# Side-chain edits in a minibinder against a bacterial response regulator

The target was a response regulator from the Rhizobium/Agrobacterium group, and the sequence used may represent only one domain. The site comprised a helix with both hydrophobic and acidic side chains, the loop leading into it, and a neighboring strand.

Target sequence: MTEKPLHVLVAEKQALIAIEIEVVLTEVAGGKITVCLPRDMPLRLSETRYDVVLIDATIMPEQNRTRFDLIRSHDAGVVFLTSFDEVPGFNQPEPGFALLTKPFDEQRLLAAVFEAAANRDPMGTGSETKIKGNGADQGPNR

Starting binder, 64 residues: NVDDLAFTMEEITDELIGAIARWARTLGPEEAAREARKLARHIRVYMKEHYPDFNEAEFDAAIQ

All structures and outcomes here were computed rather than measured, so every effect on binding is a prediction.

In the starting model, the binder's N-terminal loop lay along target V35, C36 and L37, while two binder helices covered the target helix from A15 to V23. Each mutant was made from, and compared with, the best design up to that point, called the template.

## 1. I12R/E15S

Binder I12 rested against target I19. Binder E15 lay against target Q14, A15 and L16 and hydrogen-bonded to the backbone of the latter two. Replacing both was predicted to be severely damaging, and no reliable complex emerged. Arginine probably suited the hydrophobic contact poorly, and serine may have been too short to reach the backbone, but the two effects could not be separated.

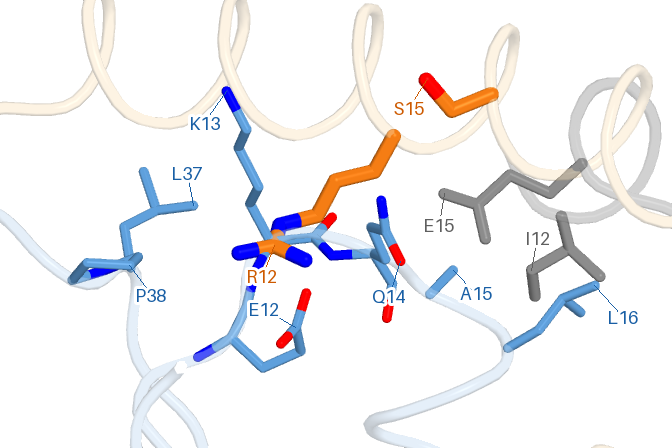
I12R/E15S laid onto the template's pose, with old side chains in gray, new ones in orange and target residues, including K13, Q14, A15 and L16, in blue. Each close-up shows one of several predicted models, with close polar atoms joined by dashes; the text goes by what most predictions agree on, which may be fewer bonds.

## 2. G18A

G18, in binder helix 1, had no consistent contact with the target. Adding a methyl group there was predicted to be highly damaging and left the binding mode uncertain. Interface contacts did not explain this, although the binder's own fold may have lacked room for a side chain.

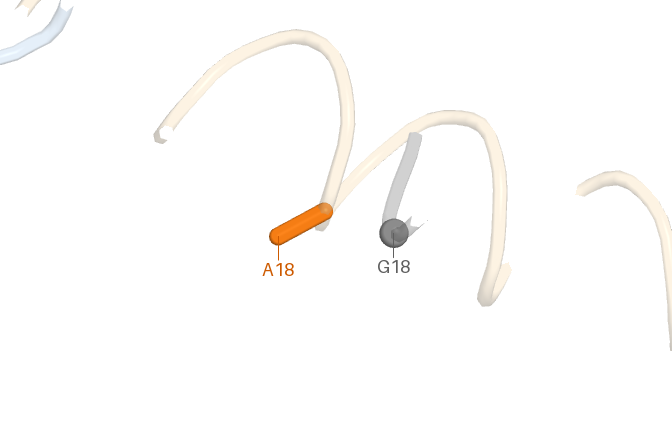
G18A overlaid on the template's pose, with no target residue near enough to be drawn.

## 3. E15L/H42G

This mutant put leucine in place of binder E15, which bonded to the target backbone, and glycine in place of binder H42, which only grazed target I19 and V23. The pair was predicted to be strongly damaging, with no dependable placement of the binder. A leucine side chain cannot accept hydrogen bonds, and glycine tends to destabilize helices, so either edit could have been responsible.

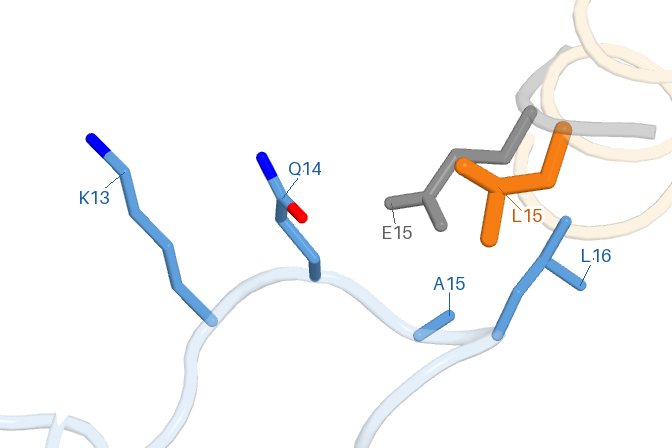
E15L superimposed on the template's pose beside target K13, Q14, A15 and L16.

## 4. F7L

F7, in the binder's loop, nestled among target K13, Q14, A15, A18 and V35. Leucine in its place was predicted to be very damaging, and the model did not settle on a bound arrangement. Hydrophobicity alone was apparently insufficient: the broad, flat ring probably bridged the target's loop, helix and strand in a way that a smaller side chain could not.

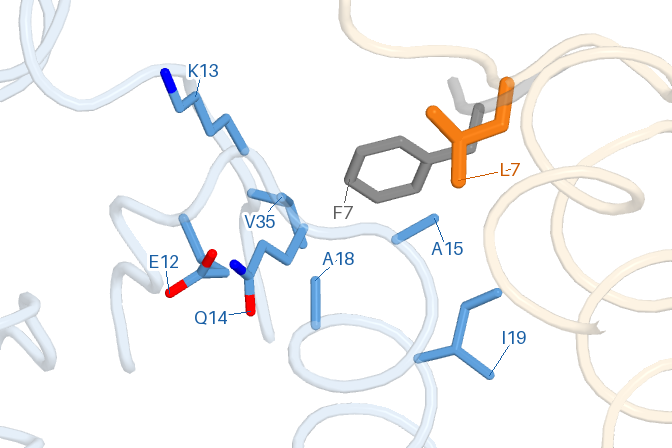
F7L placed on the template's pose among target residues including K13, A15, A18 and V35.

## 5. I43L

I43, in binder helix 2, touched target L16. Exchanging it for its isomer was predicted to be severely damaging and gave no trustworthy complex. Leucine has about the same volume but branches one carbon farther from the backbone, which suggested that this position was sensitive to shape.

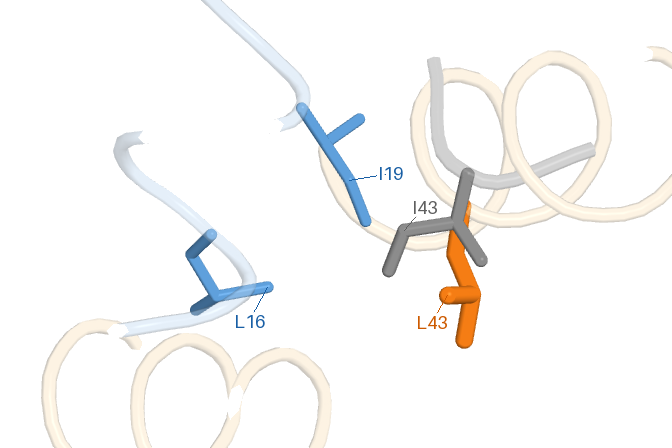
I43L laid onto the template's pose next to target L16 and I19.

## 6. E49K

Binder E49, in helix 2, made no lasting contact with the target. Reversing its charge was predicted to be strongly advantageous, and this mutant became the template.

K49 formed a salt bridge with target E22. Elsewhere, binder D4 gained a backbone hydrogen bond with target R44, and binder A6 settled against target V35 and C36. The likeliest explanation was that an acid close to another acid had given way to a complementary charge, perhaps seating the whole binder better.

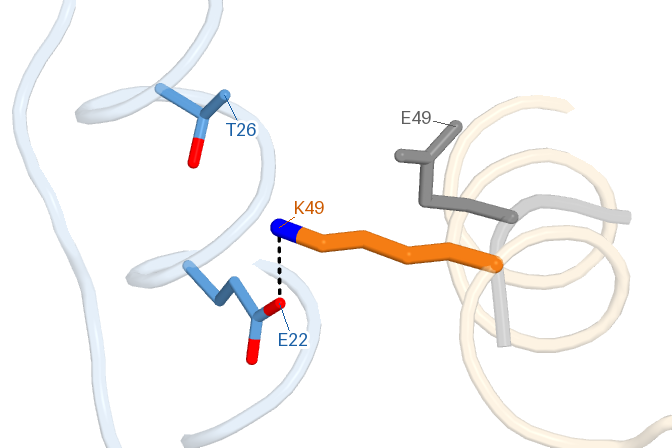
E49K with target E22 and T26.

## 7. D4N

In the template, binder loop residue D4 made a backbone hydrogen bond with target R44. Its neutral amide counterpart was predicted to be tolerated, with essentially no change, and the template kept D4. N4 had no persistent target contact, so the interaction at this end of the loop probably contributed little.

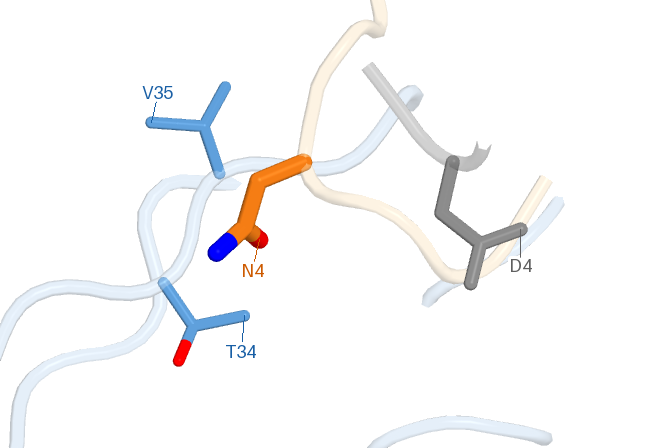
D4N near target T34 and V35, with the old binder laid onto the new pose.

## 8. V45K

V45, in binder helix 2, sat against target V23. Lysine here was predicted to be damaging and was not kept. K45 lay against target E27 and formed a salt bridge with it, but the V23 contact disappeared, as did an existing bridge from binder R41 to E27. The edit seemed to trade one ion pair for another while sacrificing hydrophobic packing.

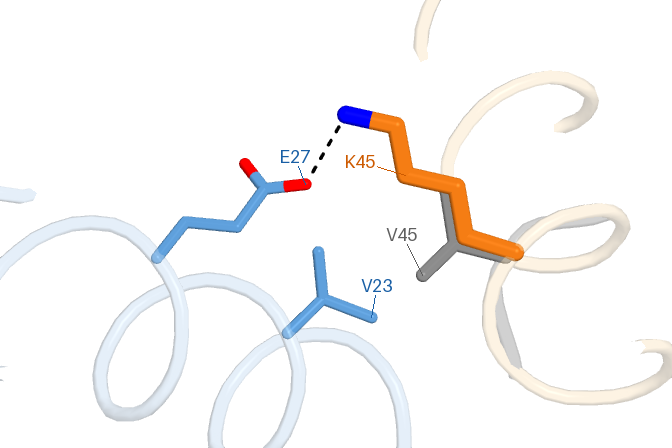
V45K with target V23 and E27.

## 9. E15L/R41Y

Binder E15 hydrogen-bonded to the backbone of target A15 and L16, while binder R41 paired with target E27. Together, the edits were predicted to be highly damaging, and the binder could not be placed with confidence. Neither new side chain could reproduce the charged interaction of the old one, a plausible cause, though the share due to R41Y remained unknown.

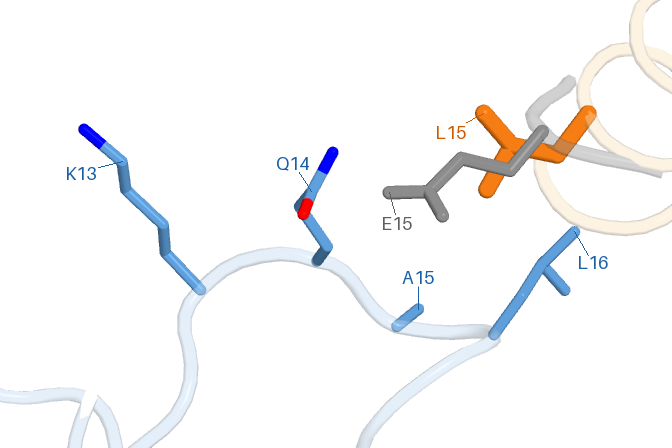
E15L overlaid on the template's pose with target K13, Q14, A15 and L16.

## 10. E15I

Here binder E15, with its contacts to target Q14, A15 and L16, was edited alone. Isoleucine was predicted to be severely damaging. It touched only target L16 and made neither backbone hydrogen bond. Binder D4 also lost its bond with target R44, and binder A6 its contact with target V35.

Target A15 and L16 lay at the start of a helix, where backbone NH groups lack their usual partners. Glutamate probably capped that helix end, a job no hydrocarbon side chain can do.

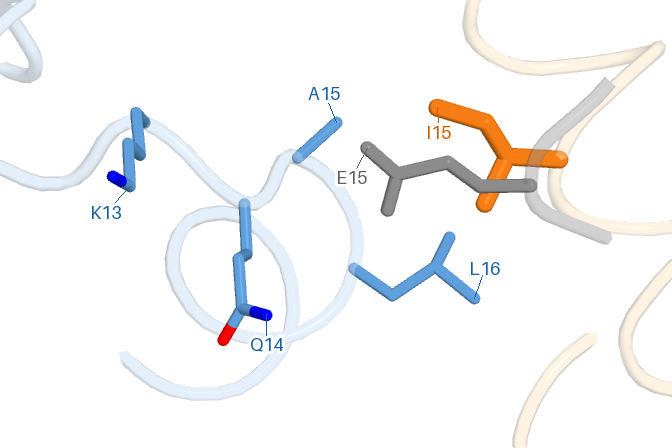
E15I beside target K13, Q14, A15 and L16.

## 11. Y46V

Y46, in binder helix 2, stretched across target I19 and E22. Shortening it to valine was predicted to be very damaging, and no credible bound structure was obtained. Those target residues sat about a helical turn apart, and valine was presumably too small to cover both.

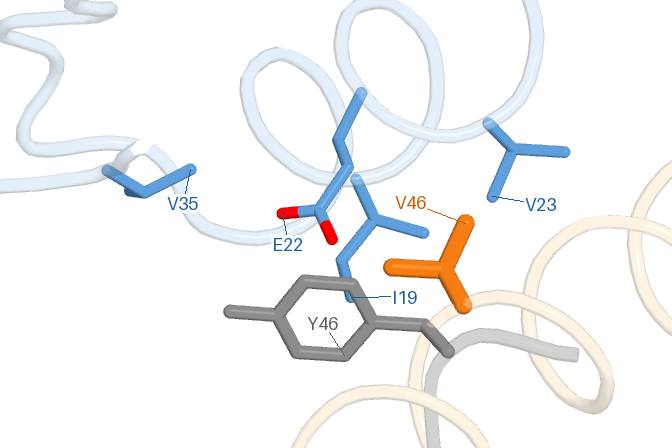
Y46V superimposed on the template's pose with target I19, E22, V23 and V35.

## 12. H50Y

Binder H50, in helix 2, leaned on target E22 and hydrogen-bonded to it. The switch to tyrosine was predicted to be strongly damaging. Y50 retained both interactions, so local contacts did not account for the result. Farther away, binder D4 lost its bond with target R44 and binder A6 came off target V35, hinting that the longer side chain shifted the binder.

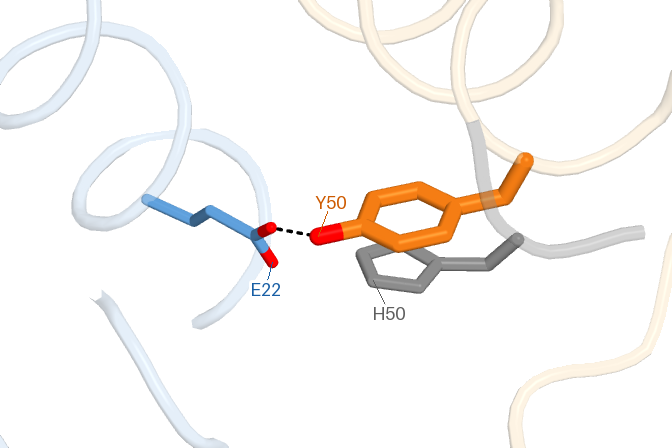
H50Y next to target E22.

## 13. A6L

A6, in the binder's loop, fitted against target V35, C36 and L37. Enlarging it to leucine was predicted to be highly damaging, leaving the complex poorly defined. The loop probably ran too close to the target strand to accommodate much more than a methyl group.

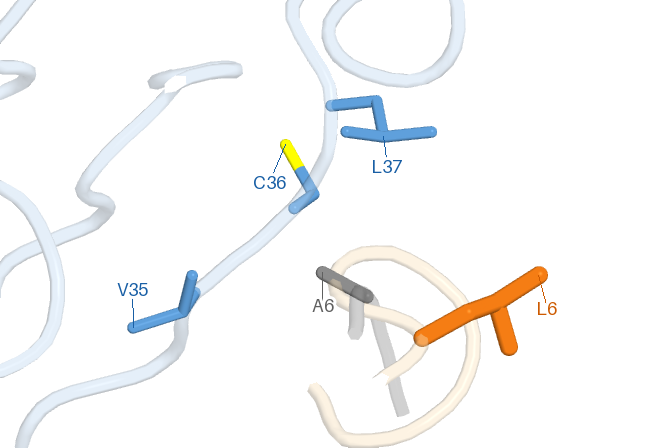
A6L laid onto the template's pose against target V35, C36 and L37.

## 14. I12W

Binder I12, in helix 1, made a hydrophobic contact with target I19. Tryptophan was predicted to be severely damaging there, and the mutant had no reliable docked position. The large, rigid indole may have crowded a space suited to a compact aliphatic group.

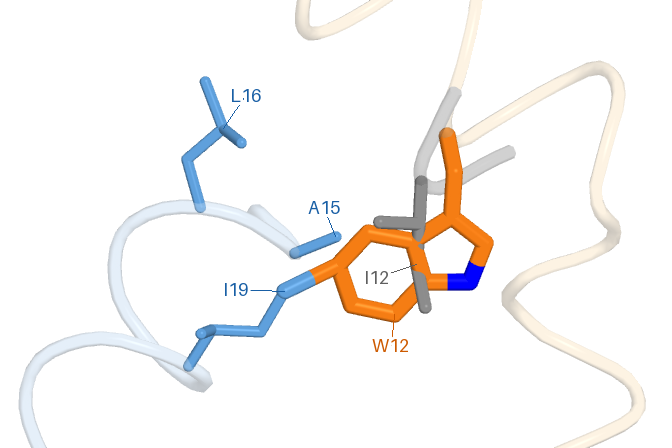
I12W with target A15, L16 and I19.

## 15. A6W

This edit put tryptophan at binder A6, whose partners were target V35, C36 and L37. The effect was predicted to be very damaging. W6 found no stable target contact, binder D4 lost its bond with target R44, and binder F7 lost touch with target K13. A new contact between binder H42 and target E20 did not compensate. As with leucine, excess bulk probably disturbed the loop's fit.

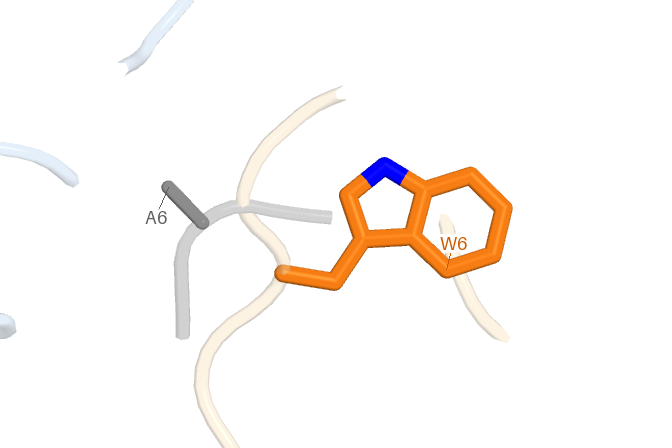
A6W with the old binder laid onto the new pose and no target residue close enough to be drawn.

## 16. I43V

Binder I43 contacted target L16, and this edit shortened it by one carbon. Valine was predicted to be advantageous, so it joined E49K in the template. V43 rested against target I19 instead. Unlike leucine, valine preserves isoleucine's branch at the beta carbon, and that shape with less bulk may have let helix 2 fit more comfortably.

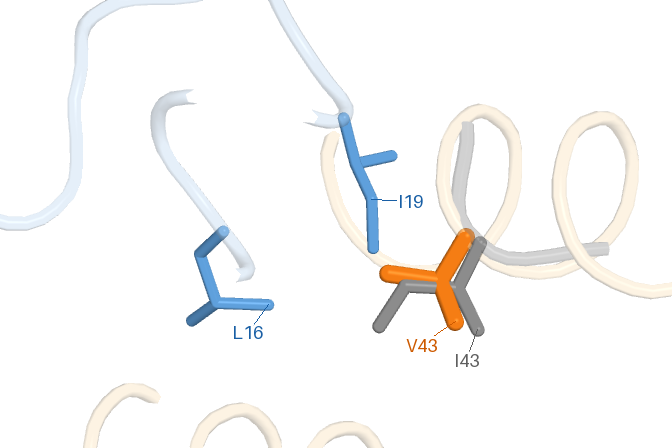
I43V beside target L16 and I19.

## 17. F7S

The ring of binder F7 touched target K13, Q14, A15, A18 and V35. Substituting serine was predicted to be strongly damaging, and no convincing complex resulted. A small polar group would leave that surface largely uncovered, and together with F7L this pointed to a need for the large aromatic side chain.

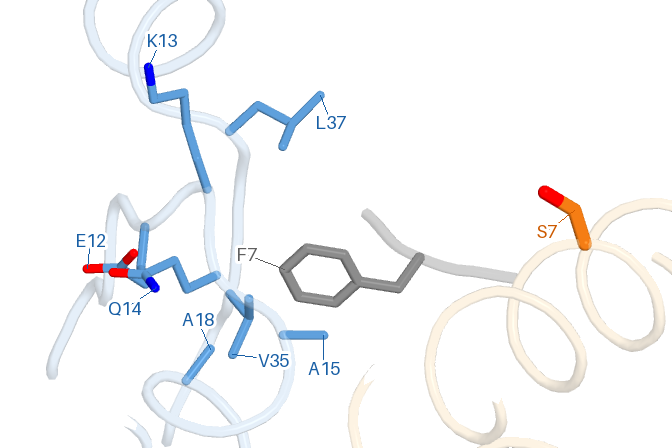
F7S overlaid on the template's pose among target residues including K13, A15, A18, V35 and L37.

## 18. A6G/V45I

In this template, binder A6 touched target C36 and L37, and binder V45 touched target V23. The combination was predicted to be highly damaging.

I45 still met target V23, but G6 made no regular contact. Binder D4 lost its bond with target R44, and binder H50 its packing against target E22. Glycine may have loosened the loop, or isoleucine may have nudged helix 2; neither edit was tested alone.

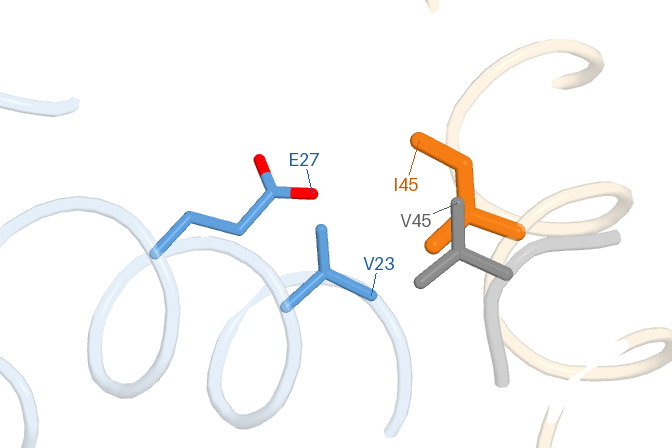
V45I with target V23 and E27.

## 19. R22E/L39N

Binder R22, in helix 1, had no sustained target contact, whereas binder L39, in helix 2, lay against target L16. This pair was predicted to be advantageous, and both edits entered the template.

The new binder E22 also lacked a steady partner, and N39 only brushed target L16. However, binder L16 gained a contact with target L16, and binder E15 picked up packing against target Q14. Helix 1 may have settled closer, but the edited residues' own contacts did not explain the gain, and neither edit could be credited alone.

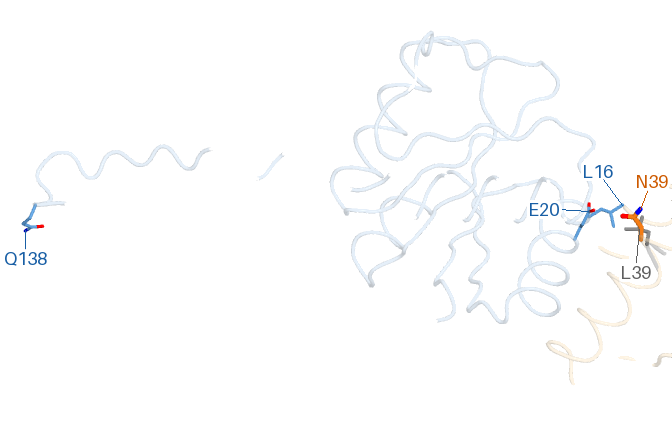
L39N with target L16, E20 and Q138.

## The best design and what the predictions favored

The best design carried R22E/L39N/I43V/E49K. It was predicted to be far better than the start, with a confidently modeled interface.

Final sequence: NVDDLAFTMEEITDELIGAIAEWARTLGPEEAAREARKNARHVRVYMKKHYPDFNEAEFDAAIQ

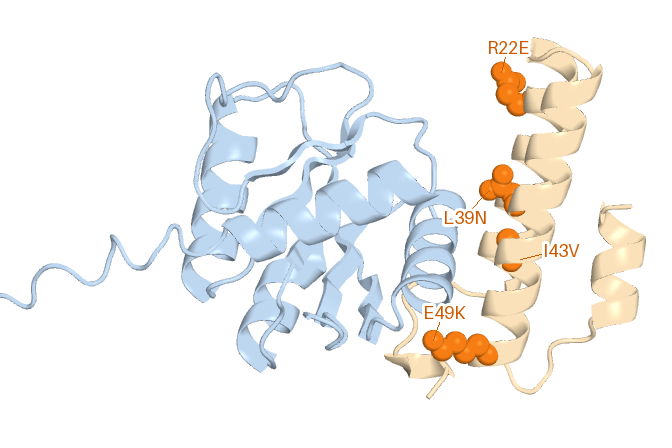
The whole final complex, with the target in pale blue, the binder in pale orange and the side chains of R22E/L39N/I43V/E49K as orange spheres.

In the binder's loop, the predictions favored a small alanine at position 6 against the target strand and phenylalanine at 7 between strand and helix. In helix 1, they favored a compact hydrophobe at 12 against target I19, glutamate at 15 to bond with the backbone of target A15 and L16, and glycine at 18.

In helix 2, the preferred hydrophobic face had a small beta-branched residue at 43, valine at 45 against target V23, and tyrosine at 46 over target I19 and E22. Around it, the target's acids were best met by binder K49 and H50 at E22, and by binder R41 at E27, although R41 was never edited alone. Binder E22 and N39 were supported only as a pair, and the charge at binder position 4 appeared dispensable.

The predictions argued against added bulk at binder positions 6, 12, 18 and 50, loss of the rings at 7 and 46, a hydrophobe at 15, and leucine at 43. Positive charge was favored at 49, where it added a salt bridge, but disfavored at 45, where it displaced an existing bridge and gave up a hydrophobic contact.